User: The target is Thioredoxin-like fold domain-containing protein: MNIKVLGGGCKSCEALLASAKEAVAKKGIDAEIEYITDMEKIMGFGVMSMPALLIDGKVVSAGKVLKAKDVEKLL

The starting nanobody, numbered sequentially along its chain, is: QLQLVESGGGLVQAGGSMRLSCAASRNISGDLVGWHRQAPGKQRELVAKIRGDRGSDADSVKGRFTISRDNTKNTVYLQMNSLKVEDTAVYYCAALDDYNFQFYWGQGTQVTVSS

In silico complex, binder last:
């Protein structure tokens, strides 16, 4: 399972990253988590706003800081 | 505050060409600007991007679309050639502001390619 968190340098972006790490740990899933901060890469994923969460290449959330419980529901 | 207005969409026959325009309310030469499209039932995808005078197209449209700009008019263009029915979508202009790390989107322009 591949998880991408898009957005760098903002508190909201770091909060979403933390939520994703916590959710993966709680579920015991073997997942690769990437934090993408390169703006040209971010534009290429087609998200409408930041921060964004992608699971296996699909945008599952954008413009929201999900809590770990909410991320667990998407795993 | 940045406003983007797309224009130039419409109906075109397969194999045809069309040029889209994205007019900006301020100078955007420092921003990363992209053309995206969204077909029914699909996620929005990037088809071309430009920063400064360096533009590139996405692999899905490689060799058929060219992004360019006219900084004197604060306008970014998408030249679409060899259009296919698969290119039918709403096309959106986006700017990614390095200062605020936020996307600014236009309202979109419909491009319909008929066989």

Expert: However plausible they seem, the structures and binding effects described here are computed predictions, not measurements.

User: What does L96I/F101V do in the nanobody's CDR3?

Expert: It is predicted to be harmless, with no gain. Both original side chains touch target M39. I96 also reaches target M43, and V101 adds target G8 and M50, but the wider contact brings no advantage. The parent sequence, meaning the best design so far, stays unchanged.

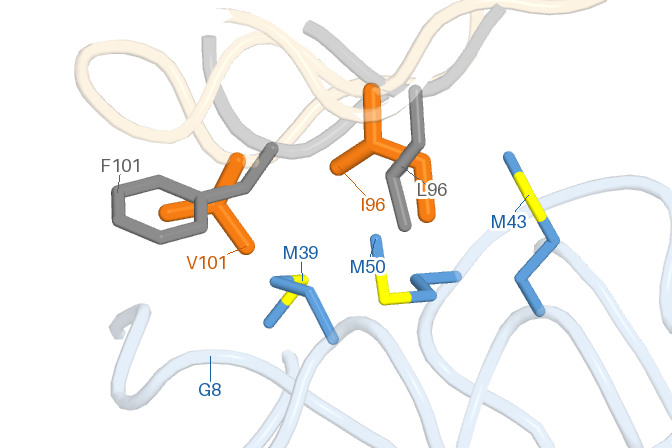
L96I/F101V near target G8, M39, M43 and M50, with old side chains gray, new ones orange and target residues blue. Each close-up shows one of several predicted models, with close polar atoms joined by dashes; the text counts only contacts that most of the models share.

User: What about F103M, also in CDR3?

Expert: This replacement is predicted to be helpful, and it enters the parent sequence. F103 lies against target I42, M43 and V47 through M50, whereas M103 touches only M43. Elsewhere, binder K49 gains a salt bridge to target E40, and binder R51 and L96 reach target M39 and I42 respectively, although binder R44 leaves target M48. A flexible methionine may let its neighbors settle better than the rigid ring does.

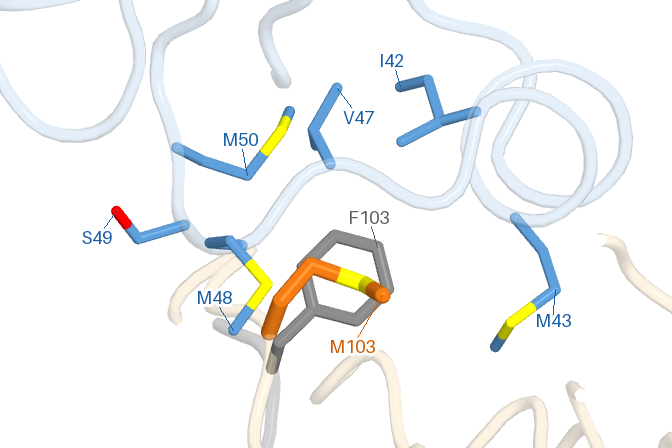
F103M with target I42, M43 and V47 through M50.

User: How does R51H in CDR2 fare?

Expert: The prediction is neutral, so the parent sequence stands. Arginine rests on target M39, while histidine only grazes target E40, suggesting that this M39 contact is dispensable.

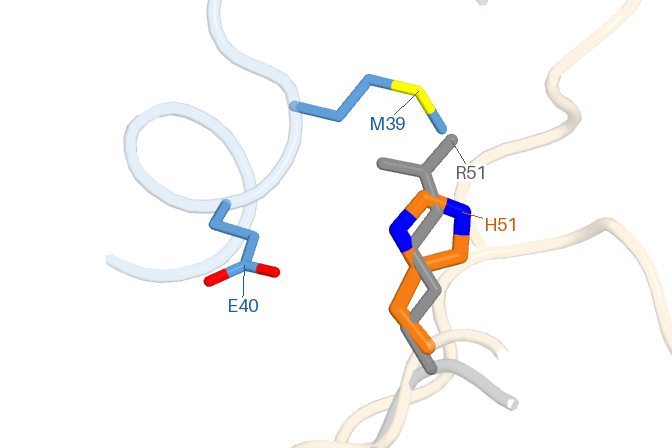
R51H beside target M39 and E40.

User: And D98E/F101H in CDR3?

Expert: This mutant is predicted to be harmless, but is not carried forward. H101 keeps phenylalanine's contacts with target G8 and M39 and adds a hydrogen bond to the G8 backbone. Binder positions 98 and 51 both lose target M39, which may offset that bond.

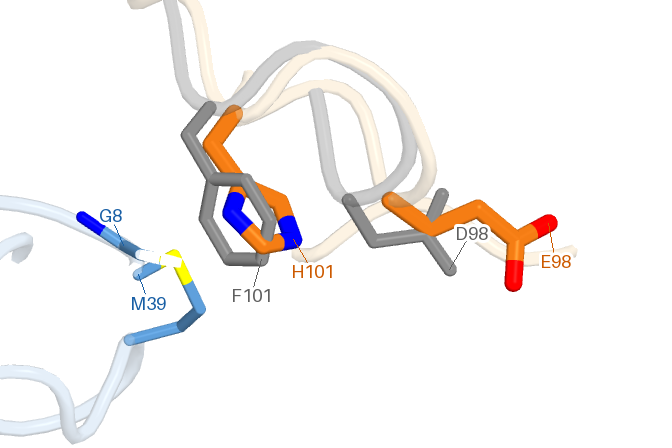
D98E/F101H with target G8 and M39.

User: What happens with L32V/M103Y, spanning CDR1 and CDR3?

Expert: The pair is predicted to be harmful and is dropped. V32 touches target M39, E40 and M43 as leucine does, and Y103 extends beyond target M43 to V47 and S49. However, binder K49 loses its salt bridge to target E40, and binder Q102 loses its hydrogen bond to the target M50 backbone. The bulky ring may shift the interface, though the two replacements are not separated here.

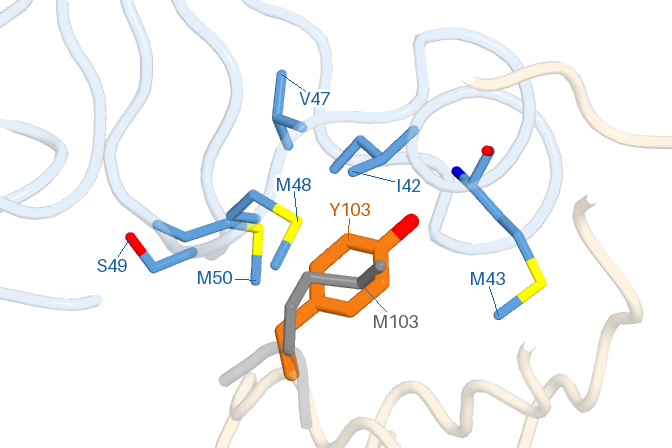
M103Y alongside target I42, M43 and V47 through M50.

User: Does reversing a charge with D98K matter?

Expert: It is predicted to be harmless, leaving the parent sequence as it is. Aspartate sits against target M39 and lysine hardly reaches it, so this contact seems to matter little.

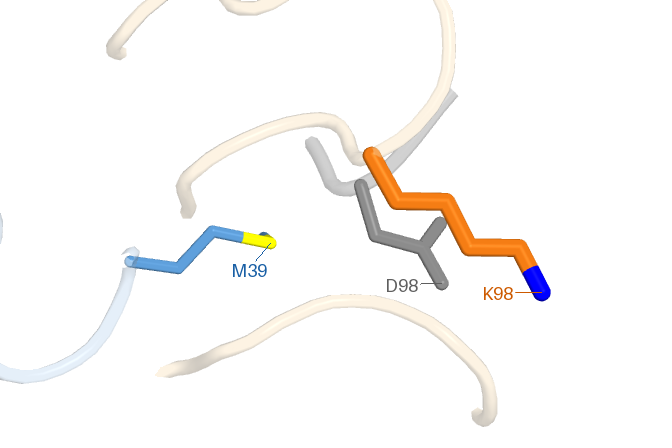
D98K next to target M39.

User: What about L32V/G55T?

Expert: A helpful effect is predicted, and both replacements join the parent sequence. V32 retains target M39, E40 and M43, while position 55 in CDR2 has no lasting target contact before or after. Binder R51 moves from target M39 to E40, and binder K49 trades its E40 salt bridge for a hydrogen bond to that residue's backbone. The shorter valine may fit this helix better, but threonine could also contribute by restraining its loop.

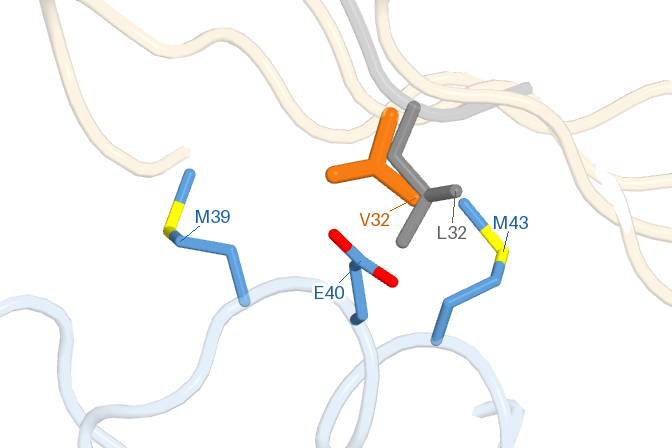
L32V against target M39, E40 and M43.

User: How does R51G/A94L compare?

Expert: It is predicted to be harmful and is set aside. Glycine gives up most of arginine's contact with target E40. In CDR3, L94 touches target M43 as alanine does, but binder M103 loses M43 and binder Q102 loses its bond to the target M50 backbone. The larger leucine may crowd the space around M43.

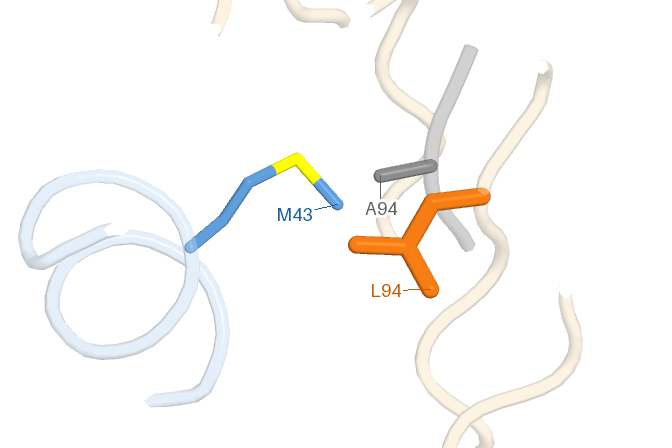
A94L beside target M43.

User: And the neighboring replacement, A95F?

Expert: This one is also predicted to be harmful, so alanine stays. Either side chain only brushes target M43, and the contacts do not explain the result.

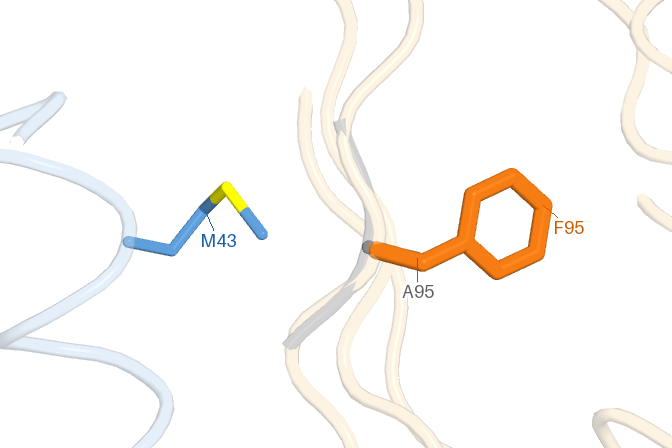
A95F near target M43.

User: What does L96D/D98P do?

Expert: It is predicted to be severely harmful and is discarded. In the parent sequence, L96 lies against target M39 and I42, while D98 skims M39. The mutant cannot be placed reliably, so its contacts are unknown. A charge facing that hydrophobic patch, a proline distorting CDR3, or both could be responsible.

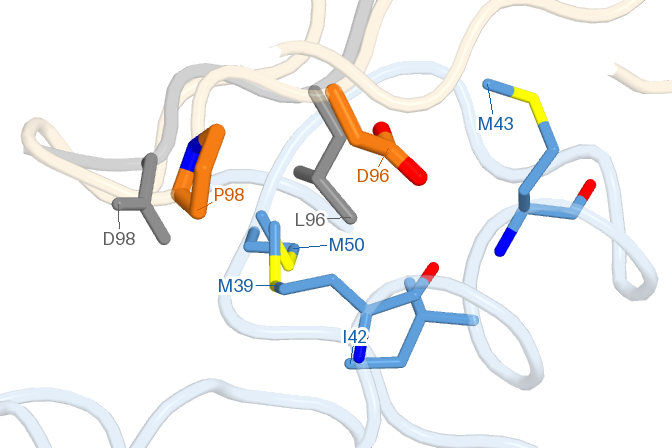
L96D/D98P with target M39, I42, M43 and M50.

User: What if V32L/M103F restores those starting residues?

Expert: The reversal is predicted to be very harmful, so V32 and M103 remain. L32 meets the same target residues as valine, and F103 keeps target M43 while exchanging M48 for I42. Binder W105 gains a hydrogen bond to the target M48 backbone, but binder R51, A94 and L96 lose target E40, M43 and I42 respectively. The bulkier pair may hold its neighbors away from the helix.

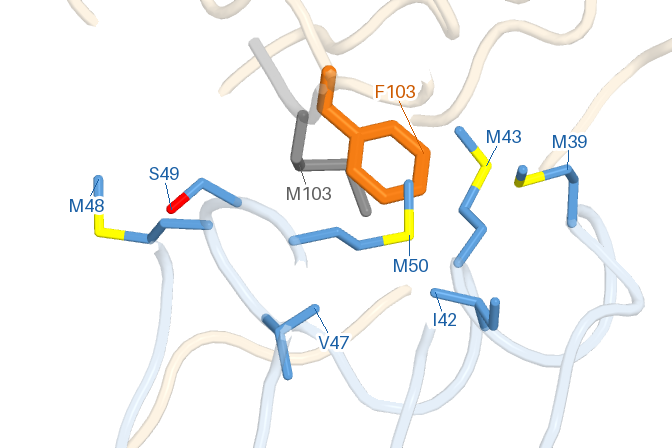
M103F among target M39, I42, M43 and V47 through M50.

User: How about V33I/R51G?

Expert: This combination is predicted to be harmless, and the parent sequence is unchanged. Position 33 in CDR1 scarcely meets target M43 either way. G51 largely lets go of target E40 and binder R54 loses its salt bridge there, while binder D98 gains target M39. Tolerance of R51G here points to A94L as the likelier problem in R51G/A94L.

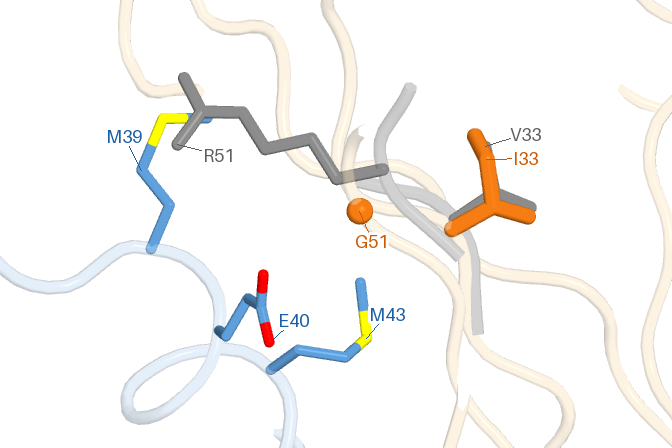
V33I/R51G near target M39, E40 and M43.

User: What comes of R51H/D97S?

Expert: The mutant is predicted to be helpful and becomes the parent sequence. H51 keeps arginine's contact with target E40 and adds a hydrogen bond to it. In CDR3, position 97 still only grazes target M39, though binder D98 now rests against it. Since R51H alone is neutral in an earlier parent sequence, the gain may reflect histidine's changed surroundings, the serine, or both.

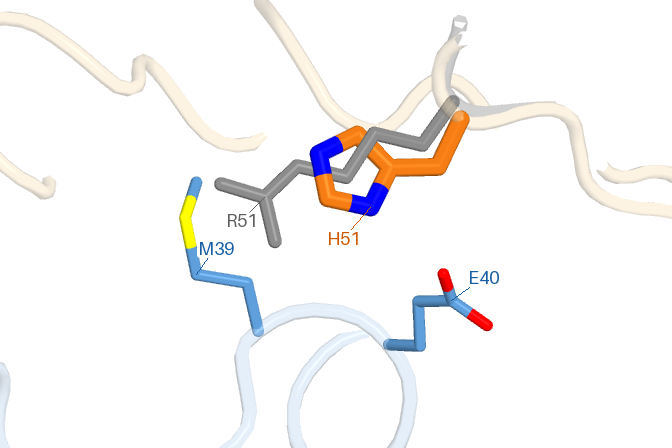
R51H with target M39 and E40.

User: And V32E?

Expert: A strongly harmful effect is predicted, and valine is kept. Glutamate still touches target M39, E40 and M43, and even hydrogen-bonds to the E40 backbone. But binder H51 loses E40, and binder A94 loses M43. An acid lodged between methionines and beside another acid probably pays for both burial and repulsion.

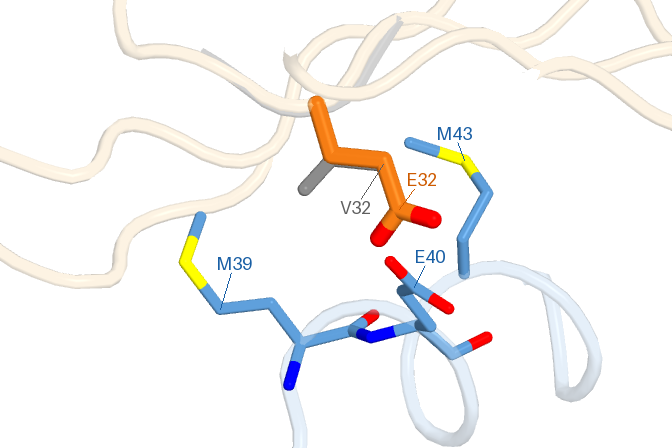
V32E beside target M39, E40 and M43.

User: What is the effect of H51Y/F101L?

Expert: It is predicted to be very harmful, and neither replacement is retained. Y51 touches target E40 without histidine's hydrogen bond. F101 spans target G7, G8, M39, I42 and M50, whereas L101 reaches only G8. Either the missing bond or the reduced hydrophobic cover could account for the decline.

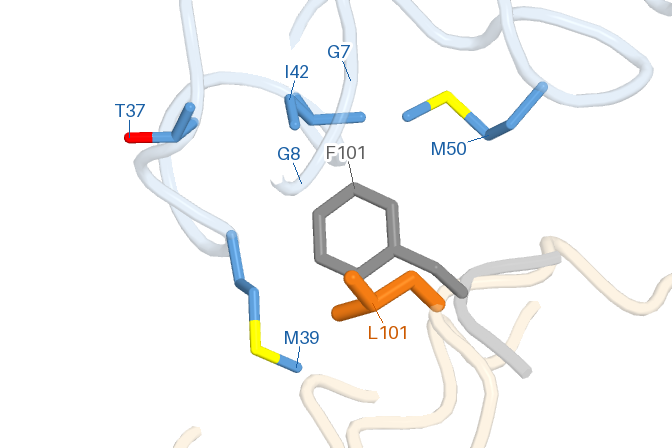
F101L with target G7, G8, T37, M39, I42 and M50.

User: How does V32L/H51R turn out?

Expert: This pair is predicted to be highly harmful, so the parent sequence holds. L32 keeps valine's partners, but R51 leaves target E40 for M39, giving up the hydrogen bond, and binder M103 loses target V47. Positions 32 and 51 face the same stretch of helix, so their sizes may need to suit each other.

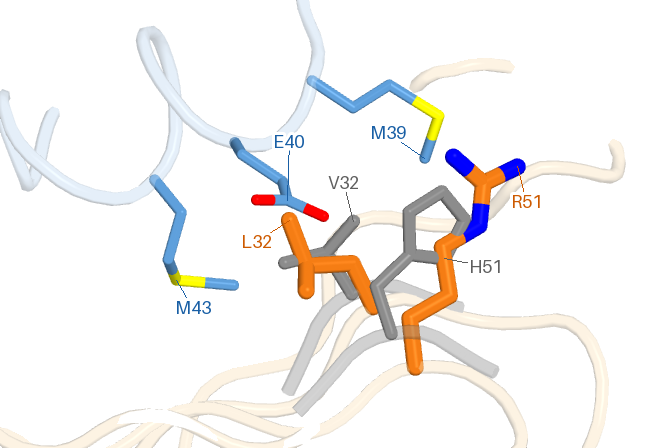
V32L/H51R against target M39, E40 and M43.

User: What about D98W/M103G?

Expert: It too is predicted to be very harmful and is not kept. W98 touches target M39 as aspartate does. G103 makes a backbone-to-backbone hydrogen bond with target M48, but lacks the side chain that covers target M43, V47 and M48. Binder Q102 and W105 lose their bonds to the target M50 and V47 backbones. Binder A94 and L96 gain contact with M48, perhaps as the interface shifts to fill the gap.

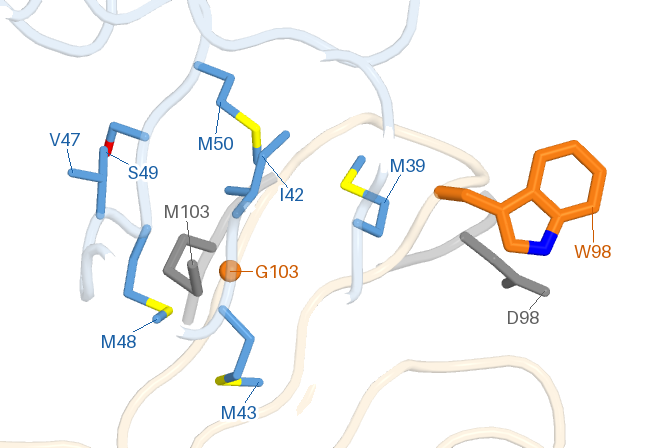
D98W/M103G among target M39, I42, M43 and V47 through M50.

User: And D57S/D98K?

Expert: Together they are predicted to be helpful, and both are carried forward. Position 57 in CDR2 has no persistent target contact either way, and K98 mostly withdraws from target M39. Binder Q102 gains target S49, while binder M103 loses target V47 and M48. These contacts do not clearly explain the gain. Less negative charge might suit a site containing target E40, although D98K alone is neutral in an earlier parent sequence.

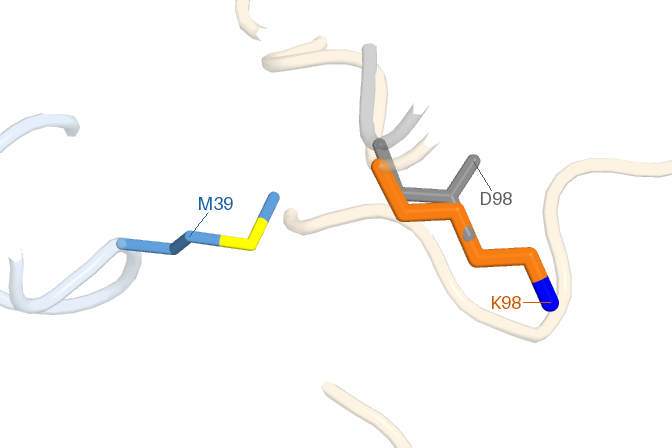
D98K beside target M39.

User: Which design is best overall, and what does this target want from a binder?

Expert: The best design carries L32V/R51H/G55T/D57S/D97S/D98K/F103M: QLQLVESGGGLVQAGGSMRLSCAASRNISGDVVGWHRQAPGKQRELVAKIHGDRTSSADSVKGRFTISRDNTKNTVYLQMNSLKVEDTAVYYCAALSKYNFQMYWGQGTQVTVSS

It is predicted to be far better than the start, with a confidently modelled interface.

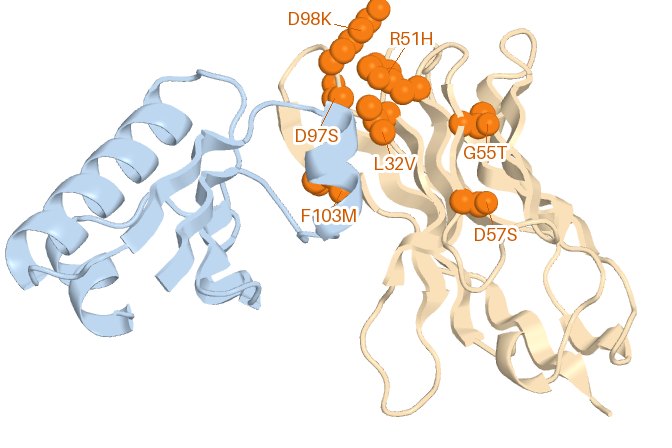
The final complex, with the target pale blue, the binder pale orange and side chains that differ from the start as orange spheres.

The predictions favor moderately sized hydrophobic side chains around target M39, I42 and M43: compact V32, small A94, L96 and flexible M103, supported by framework L46. Binder F101 covers target G8 and M39, though mutants carrying valine or histidine there are tolerated.

They also favor polar partners around this patch. Target E40 takes a hydrogen bond from binder H51, a salt bridge from binder R54 and a bond to its backbone from binder K49. Binder H36, Q102 and W105 hydrogen-bond to the target backbone at M43, M50 and V47 respectively. Binder T55, S57, S97 and K98 are peripheral, and each arrives in a helpful pair, so none earns individual credit.

The predictions argue against glutamate at binder position 32 and phenylalanine at 95. Less certainly, because the evidence comes mostly from paired replacements, they disfavor leucine at 32 or 94, an aromatic ring or glycine at 103, and the combinations L96D/D98P and H51Y/F101L. Overall, they favor side chains that leave room for their neighbors' contacts over those that simply touch more of the target.